Designing a minibinder against a RimI-like acetylase

An arginine near the N terminus stood out on the target, a ribosomal protein S18 acetylase RimI-like enzyme from Actinomycetes. It placed a positive charge at one end of an exposed strand, beside a largely nonpolar surface.

Target sequence: MRQLTIAFHVRELRAADLPGCGWSGSASHLRNVAWQLERSEVEYLAACPPSDVPLAKGGIDYAVTPGAGTLFQLAVHPAVQSCGIGGLLVATAEQRIRARGLSAAELAVEEDNPRAHALYERLGYVAYGRKPDAWDEDGVRYETMCTLMRKPLS

Starting minibinder, 82 residues: SPFLLRLILEKNPKTGRYSLWIRKARSPEEAADDNPDDEGLDEDENEAHMIQRLKDVLADPEASEADKAKVRSVLRLLFGVN

Structure prediction before any mutation:
């Protein structure tokens, strides 16, 4: 058995990272991410191994709920899922929200994603509502129901 | 404090198959409760040695293409090695 300990770091996601982020979604998703990076209301994070290639990413939108940061588009590369990197991103996001003087973090999770829901519960998020969501992609209508979750930040 | 992962490479001596997996590394404080001597730092590879061990799998004619594909992915994703 041979082993190596690897340090991950979190930084802001850059537009130049996007060609390497195909694991996180469709070309349409990545065009949306590029647009999010232009918004001053958004901080977008990347978690990186020594290669500095993002293996996890997620944004914070400060324009959704007064007094809160809203986590969105959280994704972890399949090769490093279940290693706690999702928790690293959320903890980093919460630190950024606190640094702005805000007292809550919020997110929406699809009802058909119980794994993510369980993660957020373990991280101290509590469900407070439901919201339908829908979009069109390539001429096909997609519809889902999301659970809205919130965590007070001290 | 840094966020740490452990990359593990193992060859099954009976089947010749390679196992490569990634898990969260315990902090020194967390690791002290259980078999801490089994996870001693003098048994850890350094980065250059681990990269060479992974390349040795690619050069092994008896390694499966599935094992080699996983190794190539890890070399690229973690270390930027093509």
């Amino acid at each position: 058995m041979r082993q190596l300990t690897i340090a991950f770091h979190v930084r802001e996601l850059r537009a130049a990272d996007l060609p390497g982020c195909g694991w996180s979604g469709s070309a349409s998703h990545l065009r949306n991410v590029a647009w999010q990076l232009e918004r001053s209301e958004v901080e977008y994070l990347a978690a990186c191994p020594p290669s500095d290639v993002p293996l996890a990413k997620g944004g914070i939108d400060y324009a959704v709920t007064p007094g809160a940061g809203t986590l969105f588009q959280l994704a972890v590369h399949p090769a490093v899922q279940s290693c706690g990197i999702g928790g690293l991103l959320v903890a980093t996001a919460e630190q950024r929200i606190r640094a702005r003087g805000l007292s809550a973090a919020e997110l929406a999770v699809e009802e058909d994603n119980p794994r993510a829901h369980a993660l957020y519960e373990r991280l101290g998020y509590v469900a407070y509502g439901r919201k339908p969501d829908a979009w069109d992609e390539d001429g096909v209508r997609y519809e889902t129901m999301c659970t809205l979750m919130r965590k007070p930040l001290s | 404090s840094p966020f740490l992962l452990r990359l593990i490479l193992e060859k099954n001596p009976k089947t010749g198959r390679y196992s490569l997996w990634i898990r969260k590394a315990r902090s020194p404080e967390e690791a002290a409760d259980d078999n801490p001597d089994d996870e001693g730092l003098d048994e850890d590879e350094n980065e250059a040695h681990m990269i060479q061990r992974l390349k040795d799998v690619l050069a092994d004619p008896e390694a499966s293409e599935a094992d080699k594909a996983k190794v190539r992915s890890v070399l690229r994703l973690l270390f930027g090695v093509n």

None of these binders was made or assayed, so every structure and outcome here was computed rather than measured.

In the starting model, binder F3, L5, L7 and L9 on the first strand formed backbone hydrogen bonds with target F8, I6, L4 and R2, respectively. The binder's second helix lay against target R2 through L4, and its third helix met the loop around target S51. Each mutant was built from and compared with the reference, the best design so far, which was initially the starting sequence.

The L4N and L5M changes in the binder were predicted to hurt binding. On the first strand, asparagine kept the contact with target T5 but lost A7, while methionine reached beyond target F8 and C83 to V80 and I85. Binder I22 lost its own contact with V80, so the longer side chain may partly have displaced existing packing.

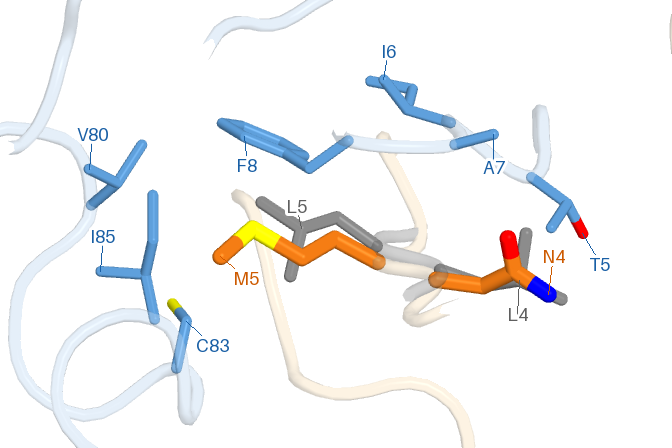
Binder L5M and L4N, with old side chains in gray and new ones in orange, beside target residues in blue, including T5, A7, F8 and C83. In every panel, a dashed line is a polar contact in that particular model; a bond that most other predictions lack is treated as absent in the text.

The predicted verdict on binder R6G with E47F was weaker binding. Phenylalanine on the second helix settled against target L4 and P50, but glycine gave up the arginine's packing against target Q3, and binder L9 lost its backbone bond to target R2. Glycine is a poor strand former and may have loosened the pairing.

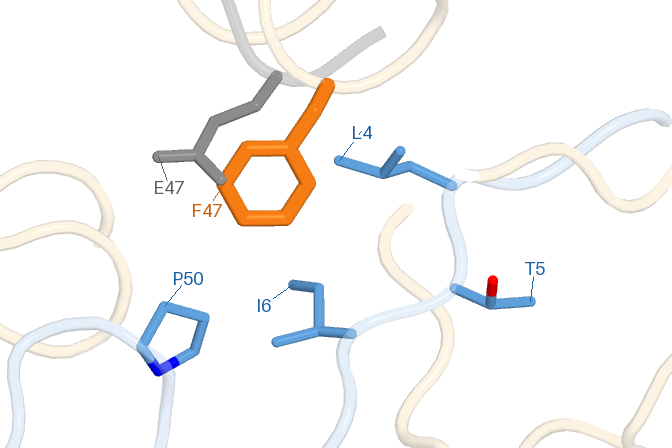
Binder E47F beside target L4, T5, I6 and P50.

For binder L4Y with E45L, the model expected binding to fall. Tyrosine covered target T5 and A7 as leucine had. On the second helix, L45 kept the backbone bond to target Q3 but could not form glutamate's salt bridge with target R2. Binder E43 took up such a bridge instead, so lost charge pairing was at best a partial explanation.

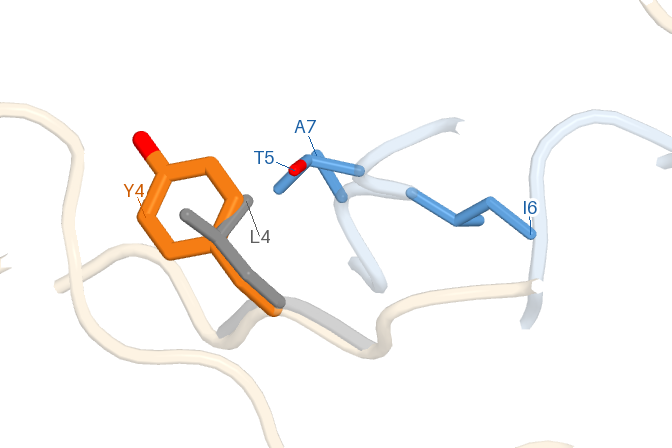
Binder L4Y near target T5, I6 and A7.

The binder's F3H and E47I changes were predicted to be neutral for binding, and the reference stayed. Histidine kept the strand pairing and traded packing against target F8 and I85 for a hydrogen bond to the backbone of target C83. Isoleucine rested against target L4, which glutamate had only grazed. Gains and losses may have cancelled.

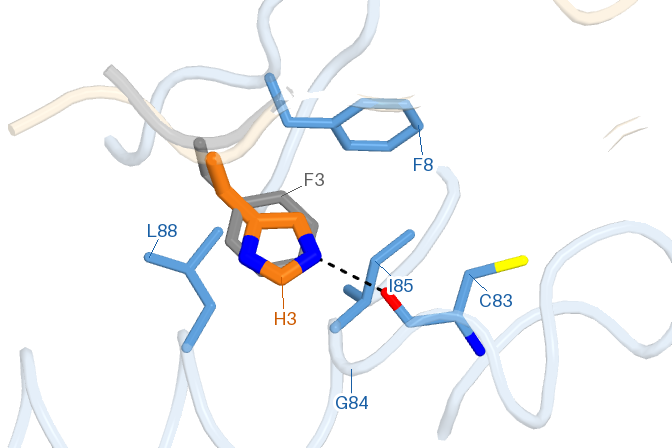
Binder F3H with target F8, C83, G84, I85 and L88.

The computed verdict on binder P2L with E45L was that binding worsened. Leucine in the N-terminal loop found target A7, where proline had no lasting contact, while position 45 again lost its salt bridge to target R2 and its packing against Q3. Both E45L mutants had fared poorly, which suggested that an acid suited this spot, although neither isolated the mutation.

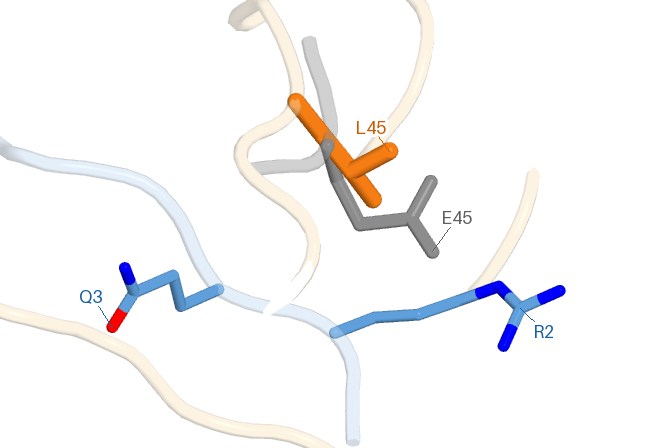
Binder E45L beside target R2 and Q3.

For binder R6L with L77K, binding was expected to drop. Leucine still lay against target Q3, and lysine on the third helix retained the contacts with target S51, L55 and H77. The contacts therefore did not explain the decline, though a charge next to nonpolar L55 could have been costly.

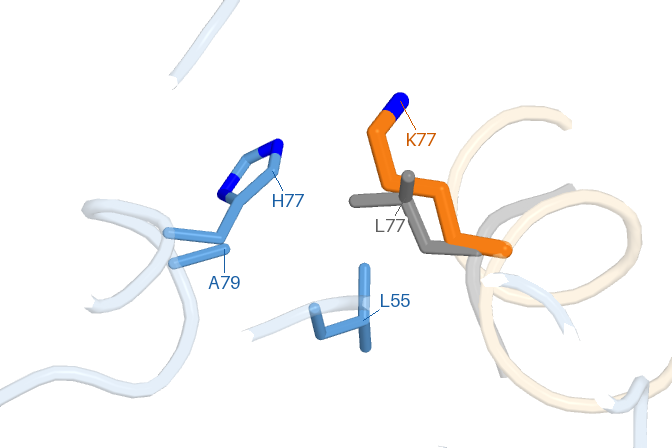
Binder L77K near target L55, H77 and A79.

The L5F and L9V changes in the binder hurt predicted binding. The leucines had paired with target I6 and R2, with binder L5 also touching target F8 and C83. The mutant could not be placed reliably, so crowding by the larger ring remained only a guess.

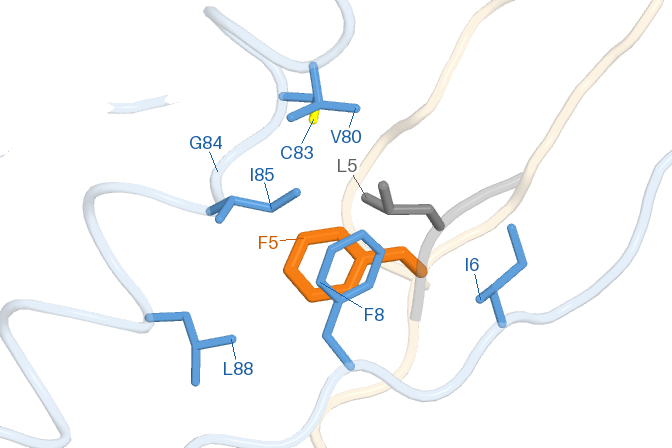
Binder L5F with target residues including I6, F8, V80 and C83.

The verdict on binder L9E with F79Y was much weaker predicted binding. L9 had paired with target R2, and F79 on the third helix had rested on target L4. Both mutations added polarity, which is costly to bury, but the model offered no trustworthy complex in which to check that idea.

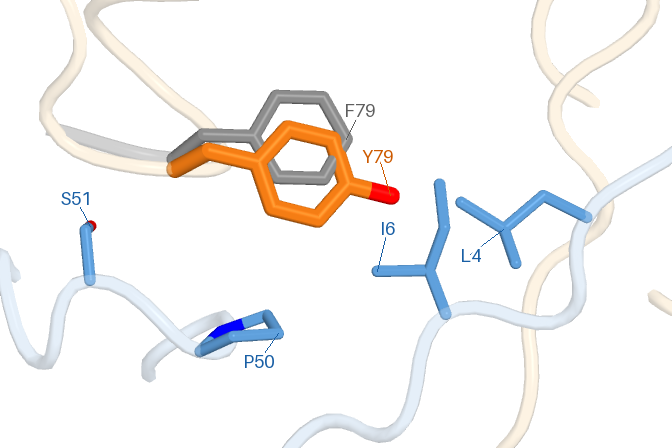
Binder F79Y beside target L4, I6, P50 and S51.

For binder N46R with S73E, the model expected binding to rise sharply, and this mutant became the reference. Position 46 on the second helix only brushed target L4 before and after, and position 73 on the third made no persistent target contact. The gains appeared in a binder loop, where N35 met target R2 and hydrogen-bonded to the Q3 backbone, while D37 formed a salt bridge with R2. The mutations probably acted indirectly, perhaps by repositioning that loop.

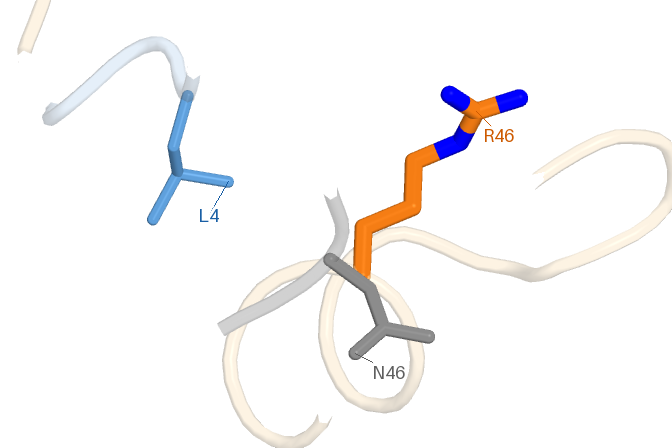
Binder N46R near target L4.

The binder's L7Y and F79L changes were predicted to hurt binding severely. L7 had paired with target L4 in the middle of the strand, and F79 had covered target L4 and I6. Enlarging one side chain while shrinking the other may have spoiled the fit around this nonpolar patch, but the mutant's placement was too uncertain to tell.

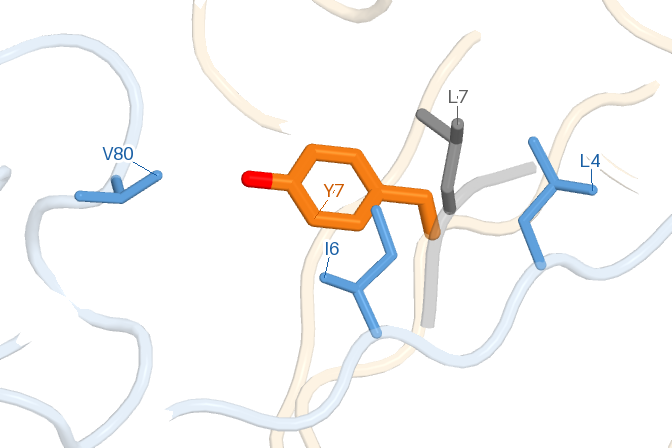
Binder L7Y with target L4, I6 and V80.

The modelled verdict on binder F3Y with L78E was poorer binding. Tyrosine hydrogen-bonded to the backbone of target C83 and G84 but stopped packing against F8 and I85. On the third helix, glutamate kept the backbone bond to target S51 and shifted from target P49 to I6. Since a similar trade at position 3 had been tolerated in the histidine mutant, suspicion fell on placing a carboxylate against a hydrophobic residue.

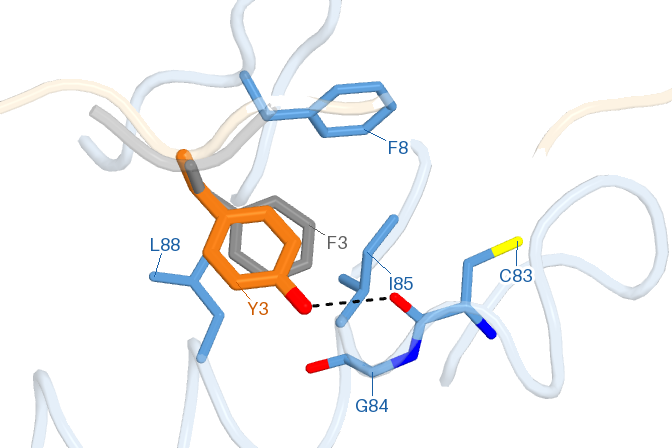
Binder F3Y beside target F8, C83, G84, I85 and L88.

For binder L5V with I8F, binding was expected to strengthen, and both mutations entered the reference. Valine, whose branched shape suits strands, preserved leucine's contacts with target I6, F8 and C83. Farther along the strand, phenylalanine spanned target M1 and Q3, where isoleucine had touched only M1. Binder W21 also gained target M1, and binder I22 gained target C83. A steadier strand, broader packing or both could have helped.

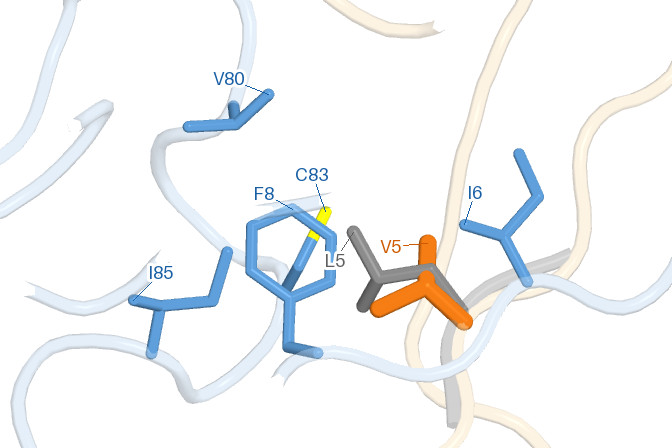
Binder L5V near target I6, F8, V80, C83 and I85.

The K24R and R46N changes in the binder were predicted to weaken binding. Arginine on the second strand touched target C83 as lysine had, and position 46 still only skimmed target L4. However, binder N35 lost the contacts with target R2 and Q3 that had arrived with N46R and S73E. This fitted an indirect role for R46, although K24R may also have contributed.

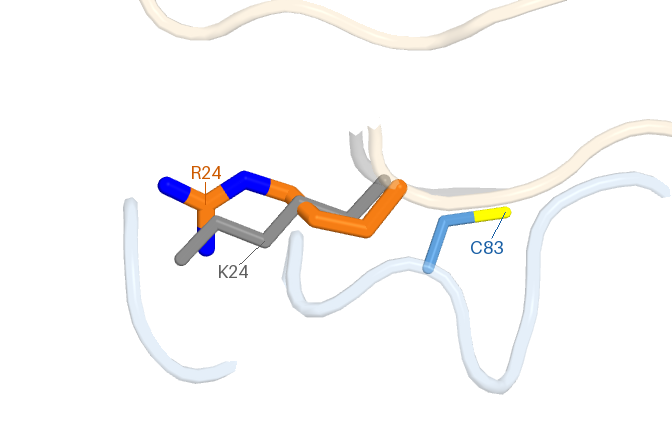
Binder K24R beside target C83.

The predicted verdict on binder L9F with L78R was a large loss of binding. L9 had paired with target R2, while L78 had lain against target P49 and bonded to the S51 backbone. No dependable arrangement emerged for the mutant. Charges of both signs at position 78 had now accompanied a decline, consistent with a preference for nonpolar packing, but every mutant altering binder L9 had declined too.

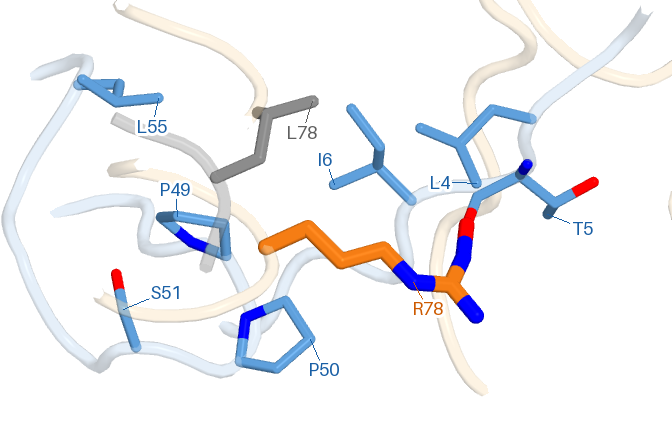
Binder L78R with target residues including I6, P49, P50 and S51.

For binder R53G with L77Y, the model expected binding to fall. Glycine removed a positive charge near target R2, which might have seemed helpful, but it also removed packing against that arginine and put a flexible residue in the second helix. Tyrosine stayed against target L55 and H77 but lost the backbone bond to S51. Either cost could have outweighed the relief from repulsion.

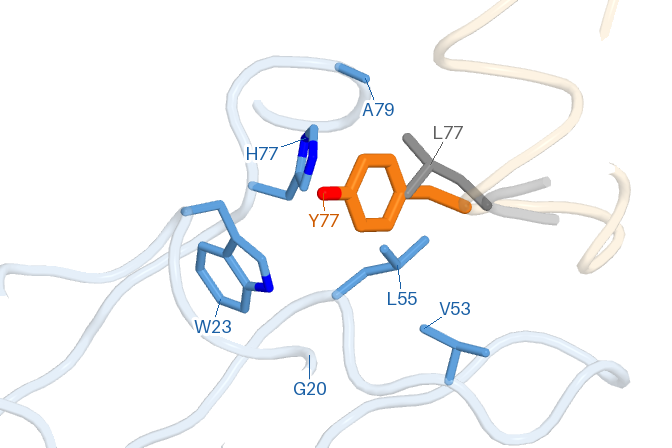
Binder L77Y near target residues including V53, L55, H77 and A79.

The binder's L4K and K24R changes hurt computed binding. Lysine added target I6 to the T5 and A7 contacts, and arginine stayed on target C83. Meanwhile, binder V5 lost target C83 and binder I22 lost target V80. The latter contact had vanished in both K24R mutants, hinting that arginine's bulkier tip disturbed neighbouring packing.

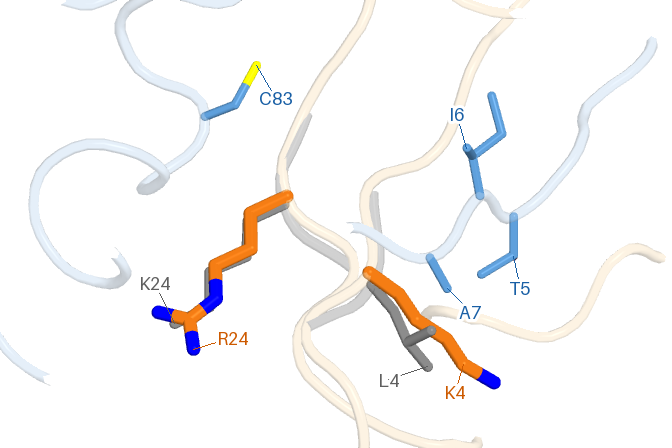
Binder L4K and K24R with target T5, I6, A7 and C83.

The computed verdict on binder L4D with M50N was that binding worsened greatly. Aspartate, poorly suited to strands, lost target A7. Methionine on the second helix had stretched across target R2, Q3 and L4, whereas asparagine kept only L4 and added a hydrogen bond to the target T5 backbone. Binder E47 and F79 also left target L4 as other residues moved in. The new bond apparently could not repay the disrupted packing.

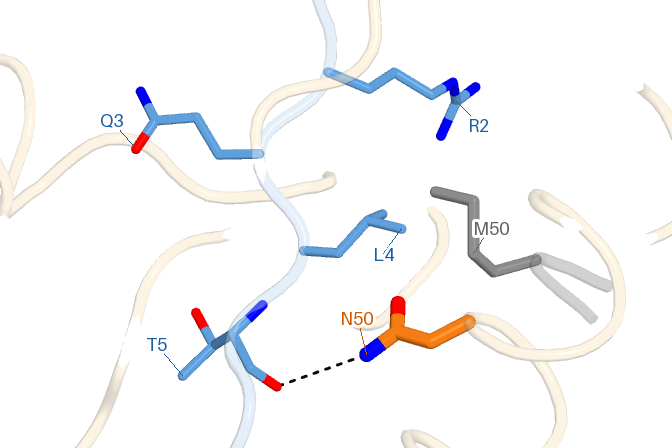
Binder M50N beside target R2, Q3, L4 and T5.

For binder R23I with G80L, binding was expected to decline. Position 23 on the second strand remained at the fringe of target C83. Leucine in the C-terminal loop packed against target S51 and V53, where glycine had hardly reached, but binder L78 lost its backbone bond to S51. Glycine may have permitted a backbone shape that supported this bond.

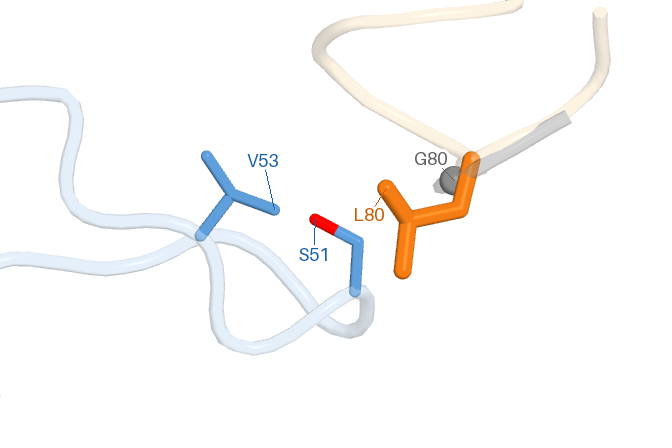
Binder G80L near target S51 and V53.

The N35D and E47M changes in the binder were predicted to help binding, and both were kept. In the loop, aspartate retained the packing against target R2, added a salt bridge to it, and paired backbone to backbone with target Q3. Methionine extended position 47's reach from target L4 to P50, a plausible match for a flexible nonpolar side chain. Binder D34 also gained packing against target L4 and hydrogen bonds to T5. Either mutation could have driven the gain.

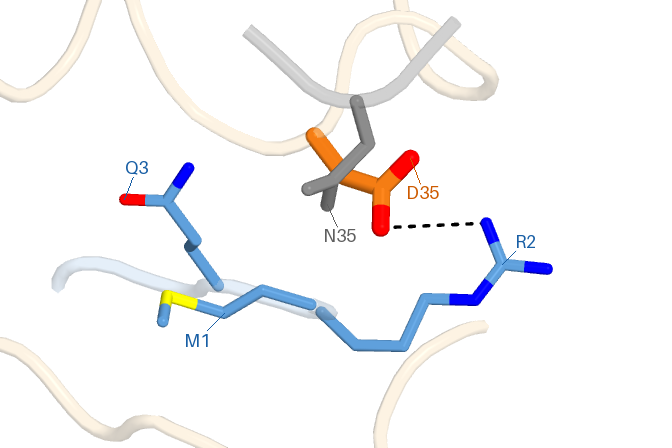
Binder N35D with target M1, R2 and Q3.

That mutant was the best design overall and was predicted to bind far better than the start, in a confidently modelled complex. It carried L5V, I8F, N35D, N46R, E47M and S73E.

Final sequence: SPFLVRLFLEKNPKTGRYSLWIRKARSPEEAADDDPDDEGLDEDERMAHMIQRLKDVLADPEASEADKAKVREVLRLLFGVN

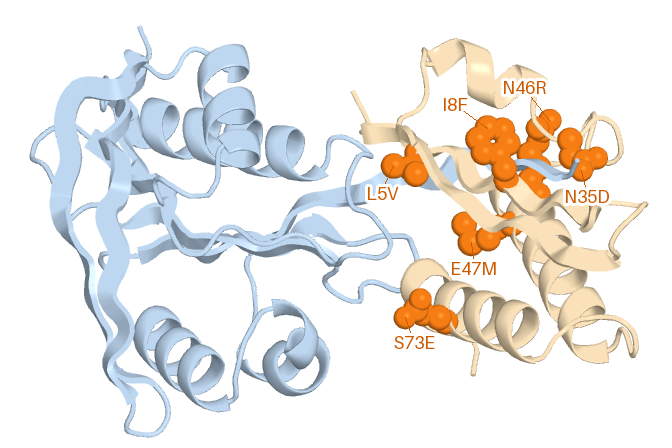
The whole final complex, with the target in pale blue, the binder in pale orange and side chains that differed from the start as orange spheres.

The predictions favored a binder that paired with the target's exposed strand through positions 3, 5, 7 and 9. Because mutations came in pairs, the side-chain preferences were inferences. The favored strand had a ring at 3 against target G84 and L88, valine or leucine at 5, leucines at 4, 7 and 9, arginine at 6 beside target Q3 and T5, and phenylalanine at 8 over target M1.

Around that strand, the predictions favored acidic binder residues at 35 and 37 facing target R2, and nonpolar ones at 47, 50 and 79 covering target L4. Binder leucines 77 and 78 held the target's S51 loop, and R46 with E73 seemed to help indirectly. The predictions disfavored mutants with glycine at binder 6 or 53, extra bulk at 5, 7, 24 or 80, charge at 77 or 78, or polar replacements at 4, 9, 50 or 79. Added contacts tended to bring no predicted benefit when they came at the expense of an existing backbone hydrogen bond.